Mutating a minibinder against a ketosteroid isomerase family protein

The target is a ketosteroid isomerase family protein from Cyanophyceae, or possibly one domain of it. Its binding site combines hydrophobic side chains from loops, strands and a helix with several charged residues.

Target sequence: MNSSTDLSTASENAIAGVLSPTILRYFETLNAEAFQLTARLFAETGKLYPPFEGAIVGQEAIAAYLEKEARGMKVLPREGVLQTAEAGTTEIKVMGKVQTALFSINVSWHFKLDAQAKILTAQVKLLAALEELLSLQK

Starting binder, 65 residues: MTKEELIQLKENLAEARDKFTDKFLEAIENNKDSKEISIFRSSFRLMSKAFESQMEEIEELLKEQ

Computed backbone of the complex, before any changes:
Amino acid sequence: MNSSTDLSTASENAIAGVLSPTILRYFETLNAEAFQLTARLFAETGKLYPPFEGAIVGQEAIAAYLEKEARGMKVLPREGVLQTAEAGTTEIKVMGKVQTALFSINVSWHFKLDAQAKILTAQVKLLAALEELLSLQK
Amino acid sequence: MTKEELIQLKENLAEARDKFTDKFLEAIENNKDSKEISIFRSSFRLMSKAFESQMEEIEELLKEQ
Repeated sequence: MNSSTDLSTASENAIAGVLSPTILRYFETLNAEAFQLTARLFAETGKLYPPFEGAIVGQEAIAAYLEKEARGMKVLPREGVLQTAEAGTTEIKVMGKVQTALFSINVSWHFKLDAQAKILTAQVKLLAALEELLSLQK
Repeated sequence: MTKEELIQLKENLAEARDKFTDKFLEAIENNKDSKEISIFRSSFRLMSKAFESQMEEIEELLKEQ
């Protein structure tokens, strides 16, 4: 087994301030468009909140949503901050970008993990500052 | 921010939204009958919602004037 491949993968997927393997794998599988694997990272009743939408609940619905809406997108997480770490739950906020076929924009992800490191909620917000939206027409 | 600055910002944002819409329509036209059409639609819908959210925020600020 080629250990350089492991180092390269870990280096390319490293996110400053994020130690959770679940969150690292969320972005890895999303970028690989392995949406069933992405969905399995959620607790059975886990929730995904896409930008400007209500909750998508459960692994099957999340996989179907990502298959329909997330193809062709690349997520570029840059840094994360542990918000809370209490018995039974962990909250982490990640900042970065999303690149789509038509645009690139800043994004935040807010993750809440259970004690088994499964995703209870993942909330995705576009950080669409006025200057950034105005620049998209260029 | 003054009322006039908010009105101008709203107009500039509407122009940017219109130009982004033109970019999307061009992409659709250039990719007719492609499986990739849904990718362009998903991207457009997402950014259209971002423009709408910002427009609503400006409208709320204008009501406070």

The binder's first helix lies against target L102, F103, L130, L133 and L134. Its second helix shares much of that surface and also reaches target F52, E53, E69 and T100. All structures and binding outcomes here are computed, not measured. Each design mutates the incumbent, the best design so far, and is compared with it.

Design 1. Binder A50, in the second helix, rests against target F52. What does A50R do?

Prediction: It ranks far worse, and the binder cannot be placed reliably. A long, charged side chain probably suits these hydrophobic surroundings poorly.

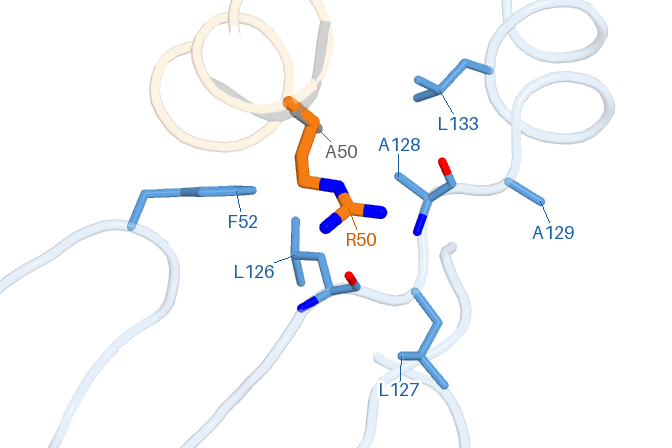
A50R overlaid on the incumbent's pose, with the old side chain gray, the new one orange, and target residues including F52, L126 and L133 blue. Here and below, any dashes link polar atoms that lie close in one sampled model; the text goes by what most predictions agree on, which may be fewer bonds.

Design 2. One turn along, binder S53 also touches target F52. How does S53Y fare?

Prediction: It scores about level and is not kept. The tyrosine still meets only target F52, while binder L46 loses that contact, so the ring seems to bring no net gain.

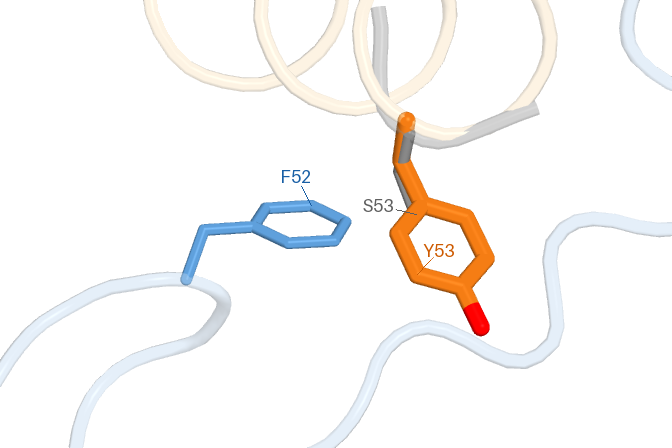
S53Y beside target F52.

Design 3. Binder S42, in the second helix, hydrogen-bonds to target E69. What follows from S42R?

Prediction: It scores below the incumbent. The arginine forms a salt bridge with target E53 and lies against E69, but binder K23 and F24 lose interactions with target L102, and binder A50 leaves target F52. Those losses may outweigh the new charge pair.

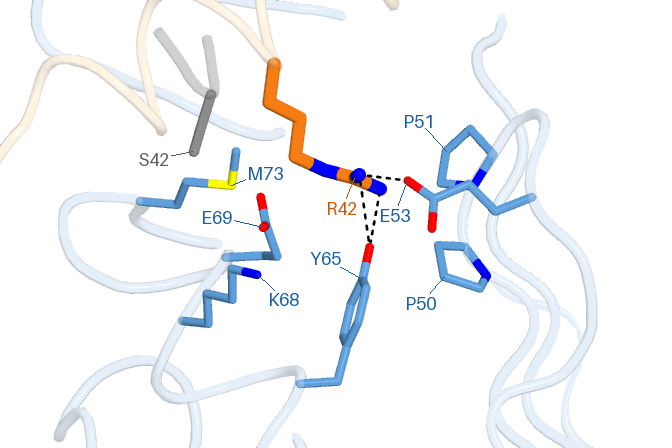
S42R near target E53, K68 and E69.

Design 4. Binder L13, in the first helix, touches target L130, L133 and L134. Binder R45, in the second, forms salt bridges with target E53 and E69. Where does L13F+R45H rank?

Prediction: It ranks worse, with no dependable binding geometry. Crowding among the leucines or loss of the salt bridges could each be responsible.

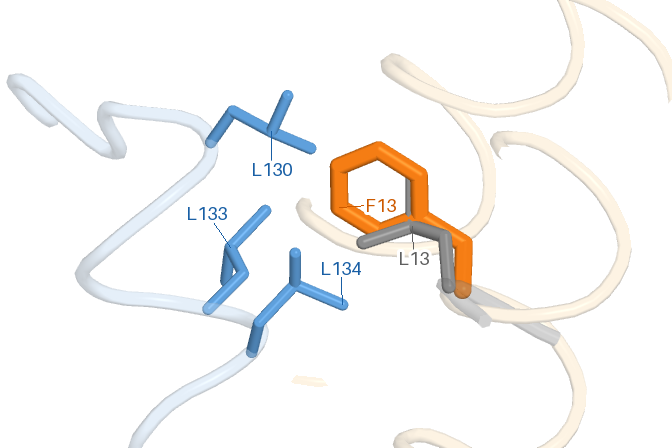
L13F among target L130, L133 and L134.

Design 5. Binder A16, in the first helix, contacts target L134. What happens with A16M?

Prediction: The binder is predicted to bind more weakly, and its placement is uncertain. Methionine may be too long for this space.

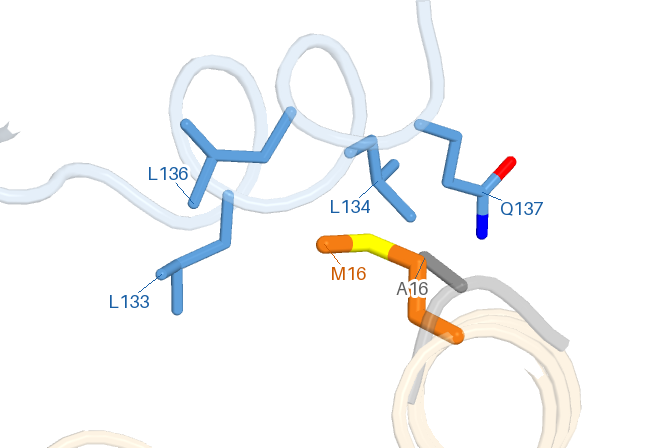
A16M near target L133, L134, L136 and Q137.

Design 6. Binder A50 still has target F52 as its only partner. How does A50I compare?

Prediction: It ranks far better and becomes the incumbent. Isoleucine keeps target F52 and also reaches F103, I105, L126 and L133. It appears to fill a hydrophobic pocket that alanine leaves mostly empty and that would bury arginine's charge.

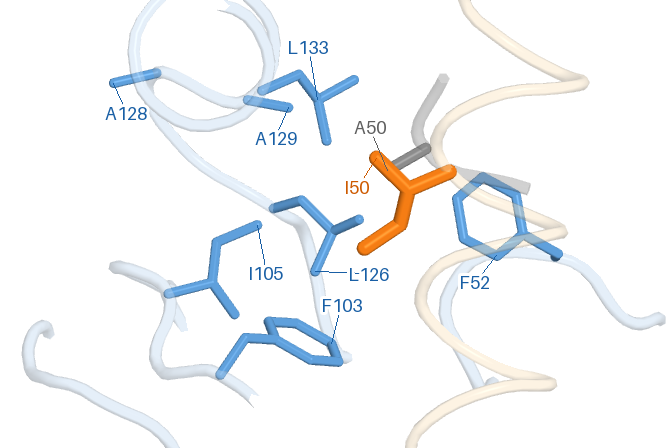
A50I with target F52, F103, I105, L126 and L133.

Design 7. Binder L9, in the first helix, touches target L130 and L134. Binder S43, in the second, sits against target A101 and L102, hydrogen-bonding to T100 and the L102 backbone. What does L9Y+S43L do?

Prediction: It scores far below the incumbent, without a reliable complex. Leucine cannot make serine's side-chain hydrogen bonds and may crowd the target loop, though the tyrosine could also contribute.

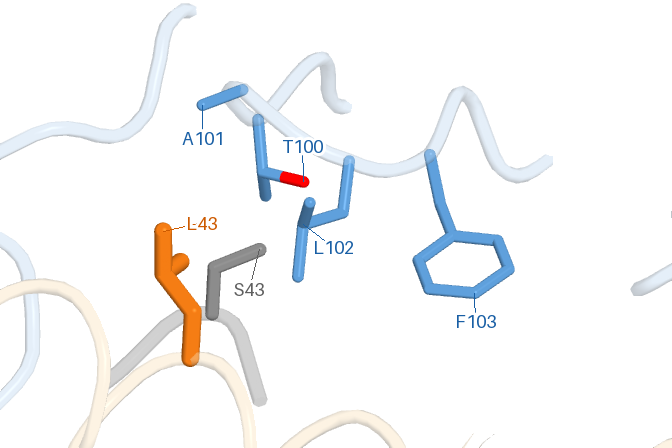
S43L beside target T100, A101, L102 and F103.

Design 8. In the first helix, binder A16 now touches target L136 and Q137, and binder F20 touches target L102, F103 and L136. What comes of A16V+F20L?

Prediction: It scores above the incumbent, and both mutations carry forward. The valine meets target L134, while the leucine retains only target L136. Compact valine may fit where methionine does not, but several contacts disappear, and neither mutation can be credited alone.

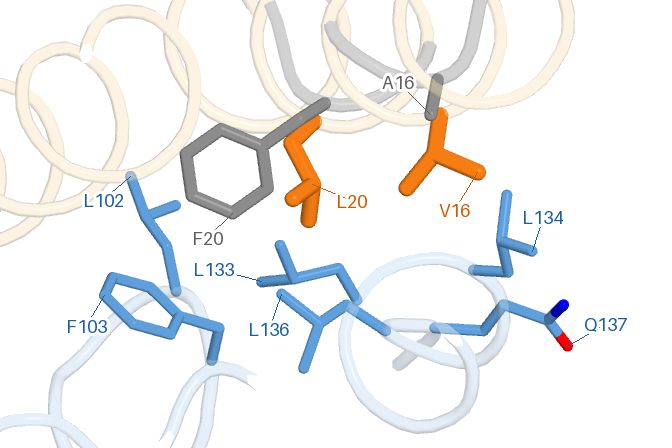
A16V+F20L near target L102, F103, L134 and L136.

Design 9. Binder K49, in the second helix, lies against target F52 and forms a salt bridge with E53. How does K49R fare?

Prediction: The ranking hardly moves, so lysine stays. Arginine keeps the contact with target F52 and exchanges the salt bridge for a hydrogen bond to the F52 backbone, apparently an even trade.

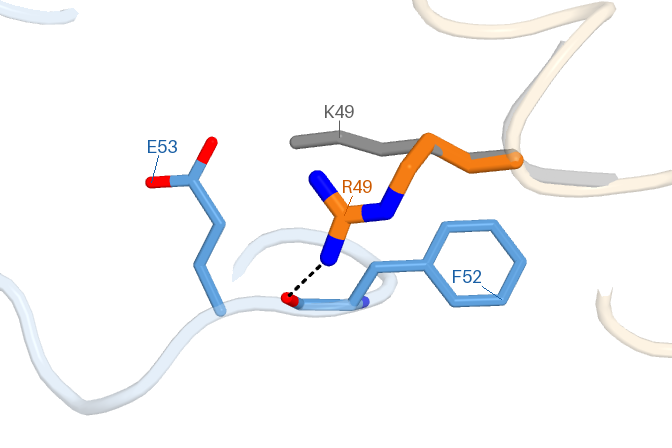
K49R beside target F52 and E53.

Design 10. Binder K23, in the first helix, touches target L102, and binder S43 hydrogen-bonds to the same loop. What is the effect of K23E+S43F?

Prediction: The design is predicted to bind far more weakly, and no trustworthy arrangement emerges. A bulky ring replacing serine is a plausible cause, although the charge reversal may matter too.

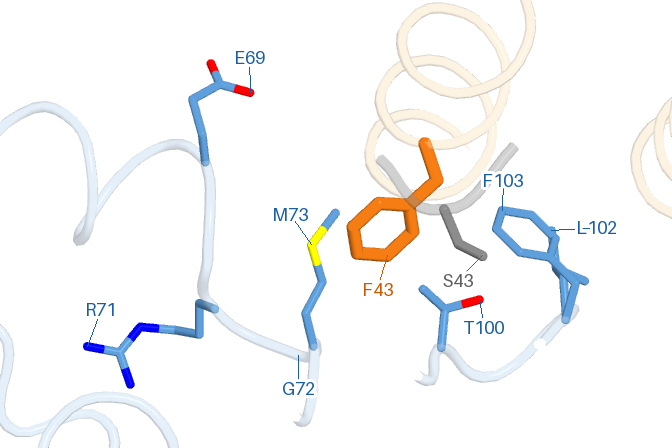
S43F near target E69, T100, L102 and F103.

Design 11. Binder S43 hydrogen-bonds to target T100 and L102, while binder Q54, farther along the second helix, touches target L130 and L133. Where does S43M+Q54L rank?

Prediction: It ranks far worse, leaving the binder's position unresolved. Even flexible methionine may be unable to stand in for serine, but its effect cannot be separated from that of Q54L.

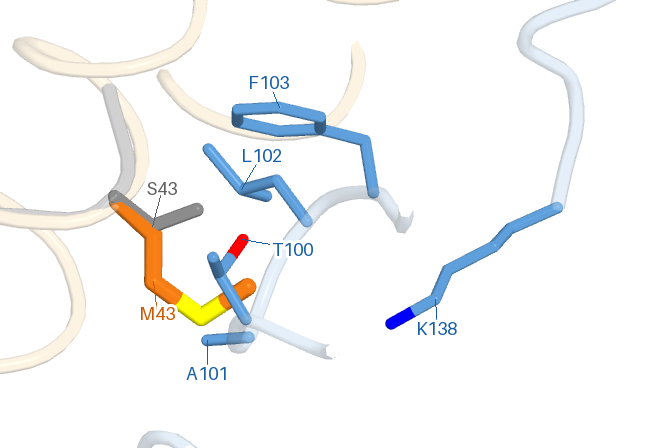
S43M overlaid on the incumbent's pose, near target T100, A101, L102 and F103.

Design 12. Binder R45 now forms a salt bridge with target E69 alone, and binder S43 keeps its loop contacts. What about S43L+R45N?

Prediction: It scores far below the incumbent and cannot be placed with confidence. The pair removes a hydroxyl and a positive charge, either of which may help anchor the helix.

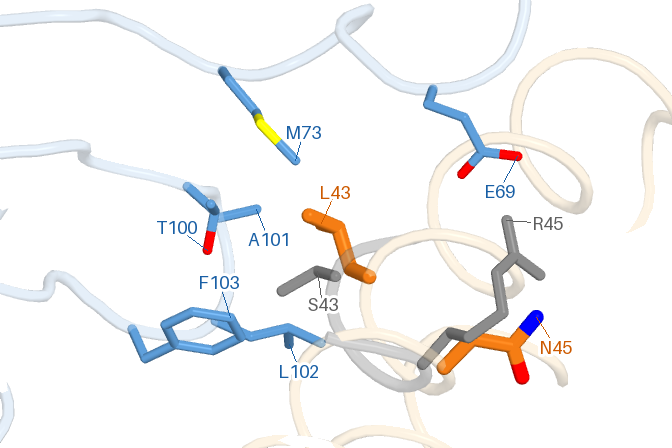
S43L+R45N near target E69, T100 and L102.

Design 13. Binder F24, in the first helix, touches target L102, while binder S42 now only grazes target K68 and E69. What does F24Y+S42E do?

Prediction: It ranks far worse. The tyrosine keeps the contact with target L102, but the glutamate sits close to target E69. Repulsion between negative charges is the likelier explanation, though neither mutation is tested alone.

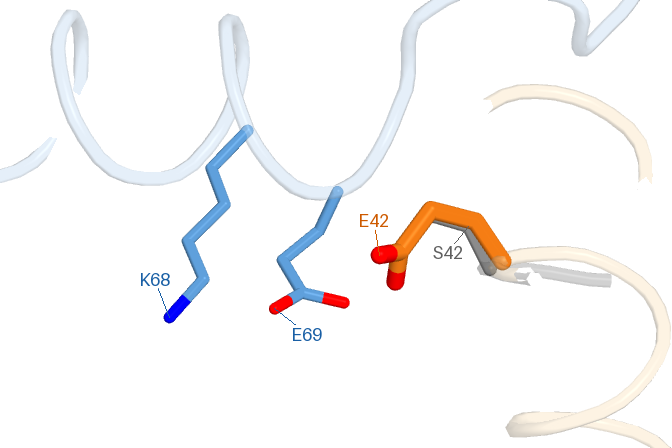
S42E beside target K68 and E69.

Design 14. Binder R45 pairs with target E69, and neighbouring binder L46 rests on target F52 and F103. How does R45S+L46T compare?

Prediction: Much weaker binding is predicted, with no well-defined complex. Shortening both side chains probably sacrifices the salt bridge along with hydrophobic cover for the two rings.

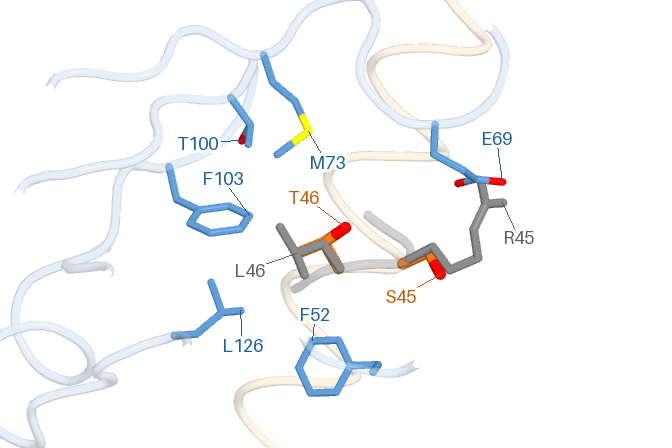
R45S+L46T near target F52, E69 and F103.

Design 15. Binder N12, in the first helix, just brushes target L134. What follows from N12R?

Prediction: It scores about the same and is not adopted. Arginine lies against target L134, but this contact seems to add little, perhaps because other binder residues already cover that leucine.

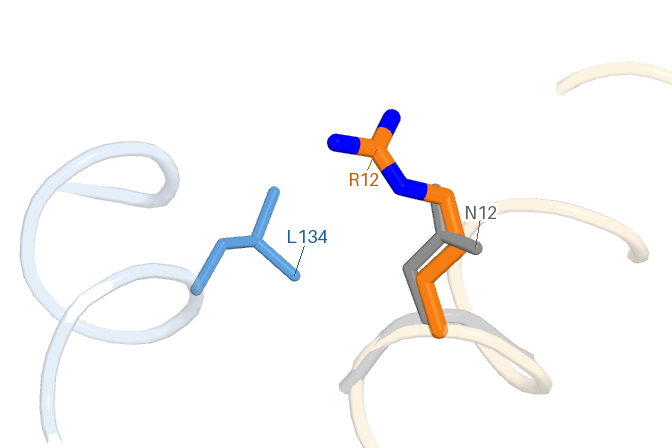
N12R beside target L134.

Design 16. In the second helix, binder F44 touches target L102, and binder Q54 touches target L130 and L133. How does F44H+Q54K fare?

Prediction: It is predicted to bind more tightly and becomes the incumbent. Both new residues keep the old partners, the lysine adds a hydrogen bond to the backbone of target A128, and binder F51 gains contact with target L133. These additions may explain the gain, but each mutation's share is unknown.

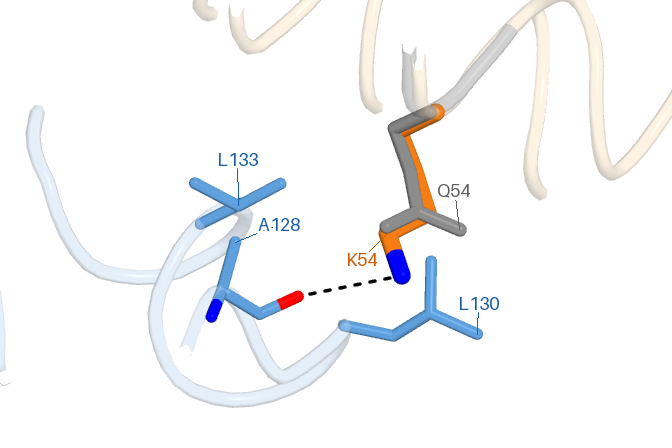
Q54K near target A128, L130 and L133.

The best design overall is design 16, which carries A16V+F20L+F44H+A50I+Q54K. It ranks far better than the start, and its interface is predicted with confidence.

Final sequence: MTKEELIQLKENLAEVRDKLTDKFLEAIENNKDSKEISIFRSSHRLMSKIFESKMEEIEELLKEQ

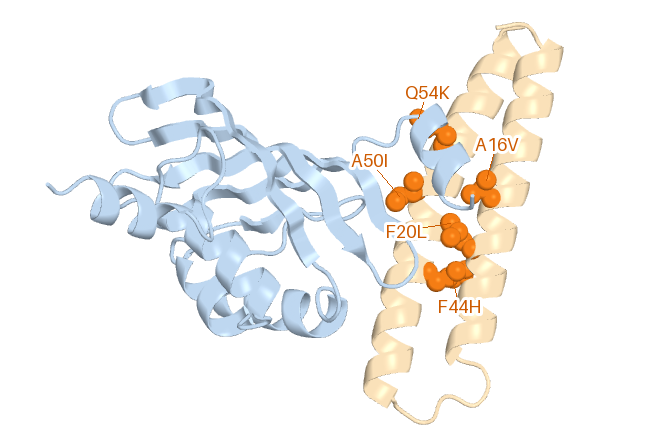
The whole final complex, with the target pale blue, the binder pale orange, and side chains that differ from the start as orange spheres.

Against this target, the predictions most clearly favor a branched hydrophobic side chain at binder position 50, where isoleucine reaches target F52, F103, I105, L126 and L133. Binder L46 and M47 extend that hydrophobic surface, while binder L9, L13, V16 and L20 cover the target's leucine-rich helix with aliphatic groups. Binder F24, F40 and H44 place rings against target L102.

Among the polar contacts, the predictions favor a small hydrogen-bonding residue at binder position 43, facing target T100 and L102. Every design with a larger, hydrophobic residue there ranks far worse, though each carries a second mutation. They also favor keeping binder S42 and positively charged R45 beside target E69 and, in combination with binder H44, a lysine at position 54 that reaches the target backbone.

On the binder, the predictions argue against arginine at position 50, methionine at 16 and a larger, charged residue at 42, and probably against bulk at 43 or shortening 45 and 46. Larger side chains at 12, 49 and 53 bring no clear predicted benefit in the forms tried.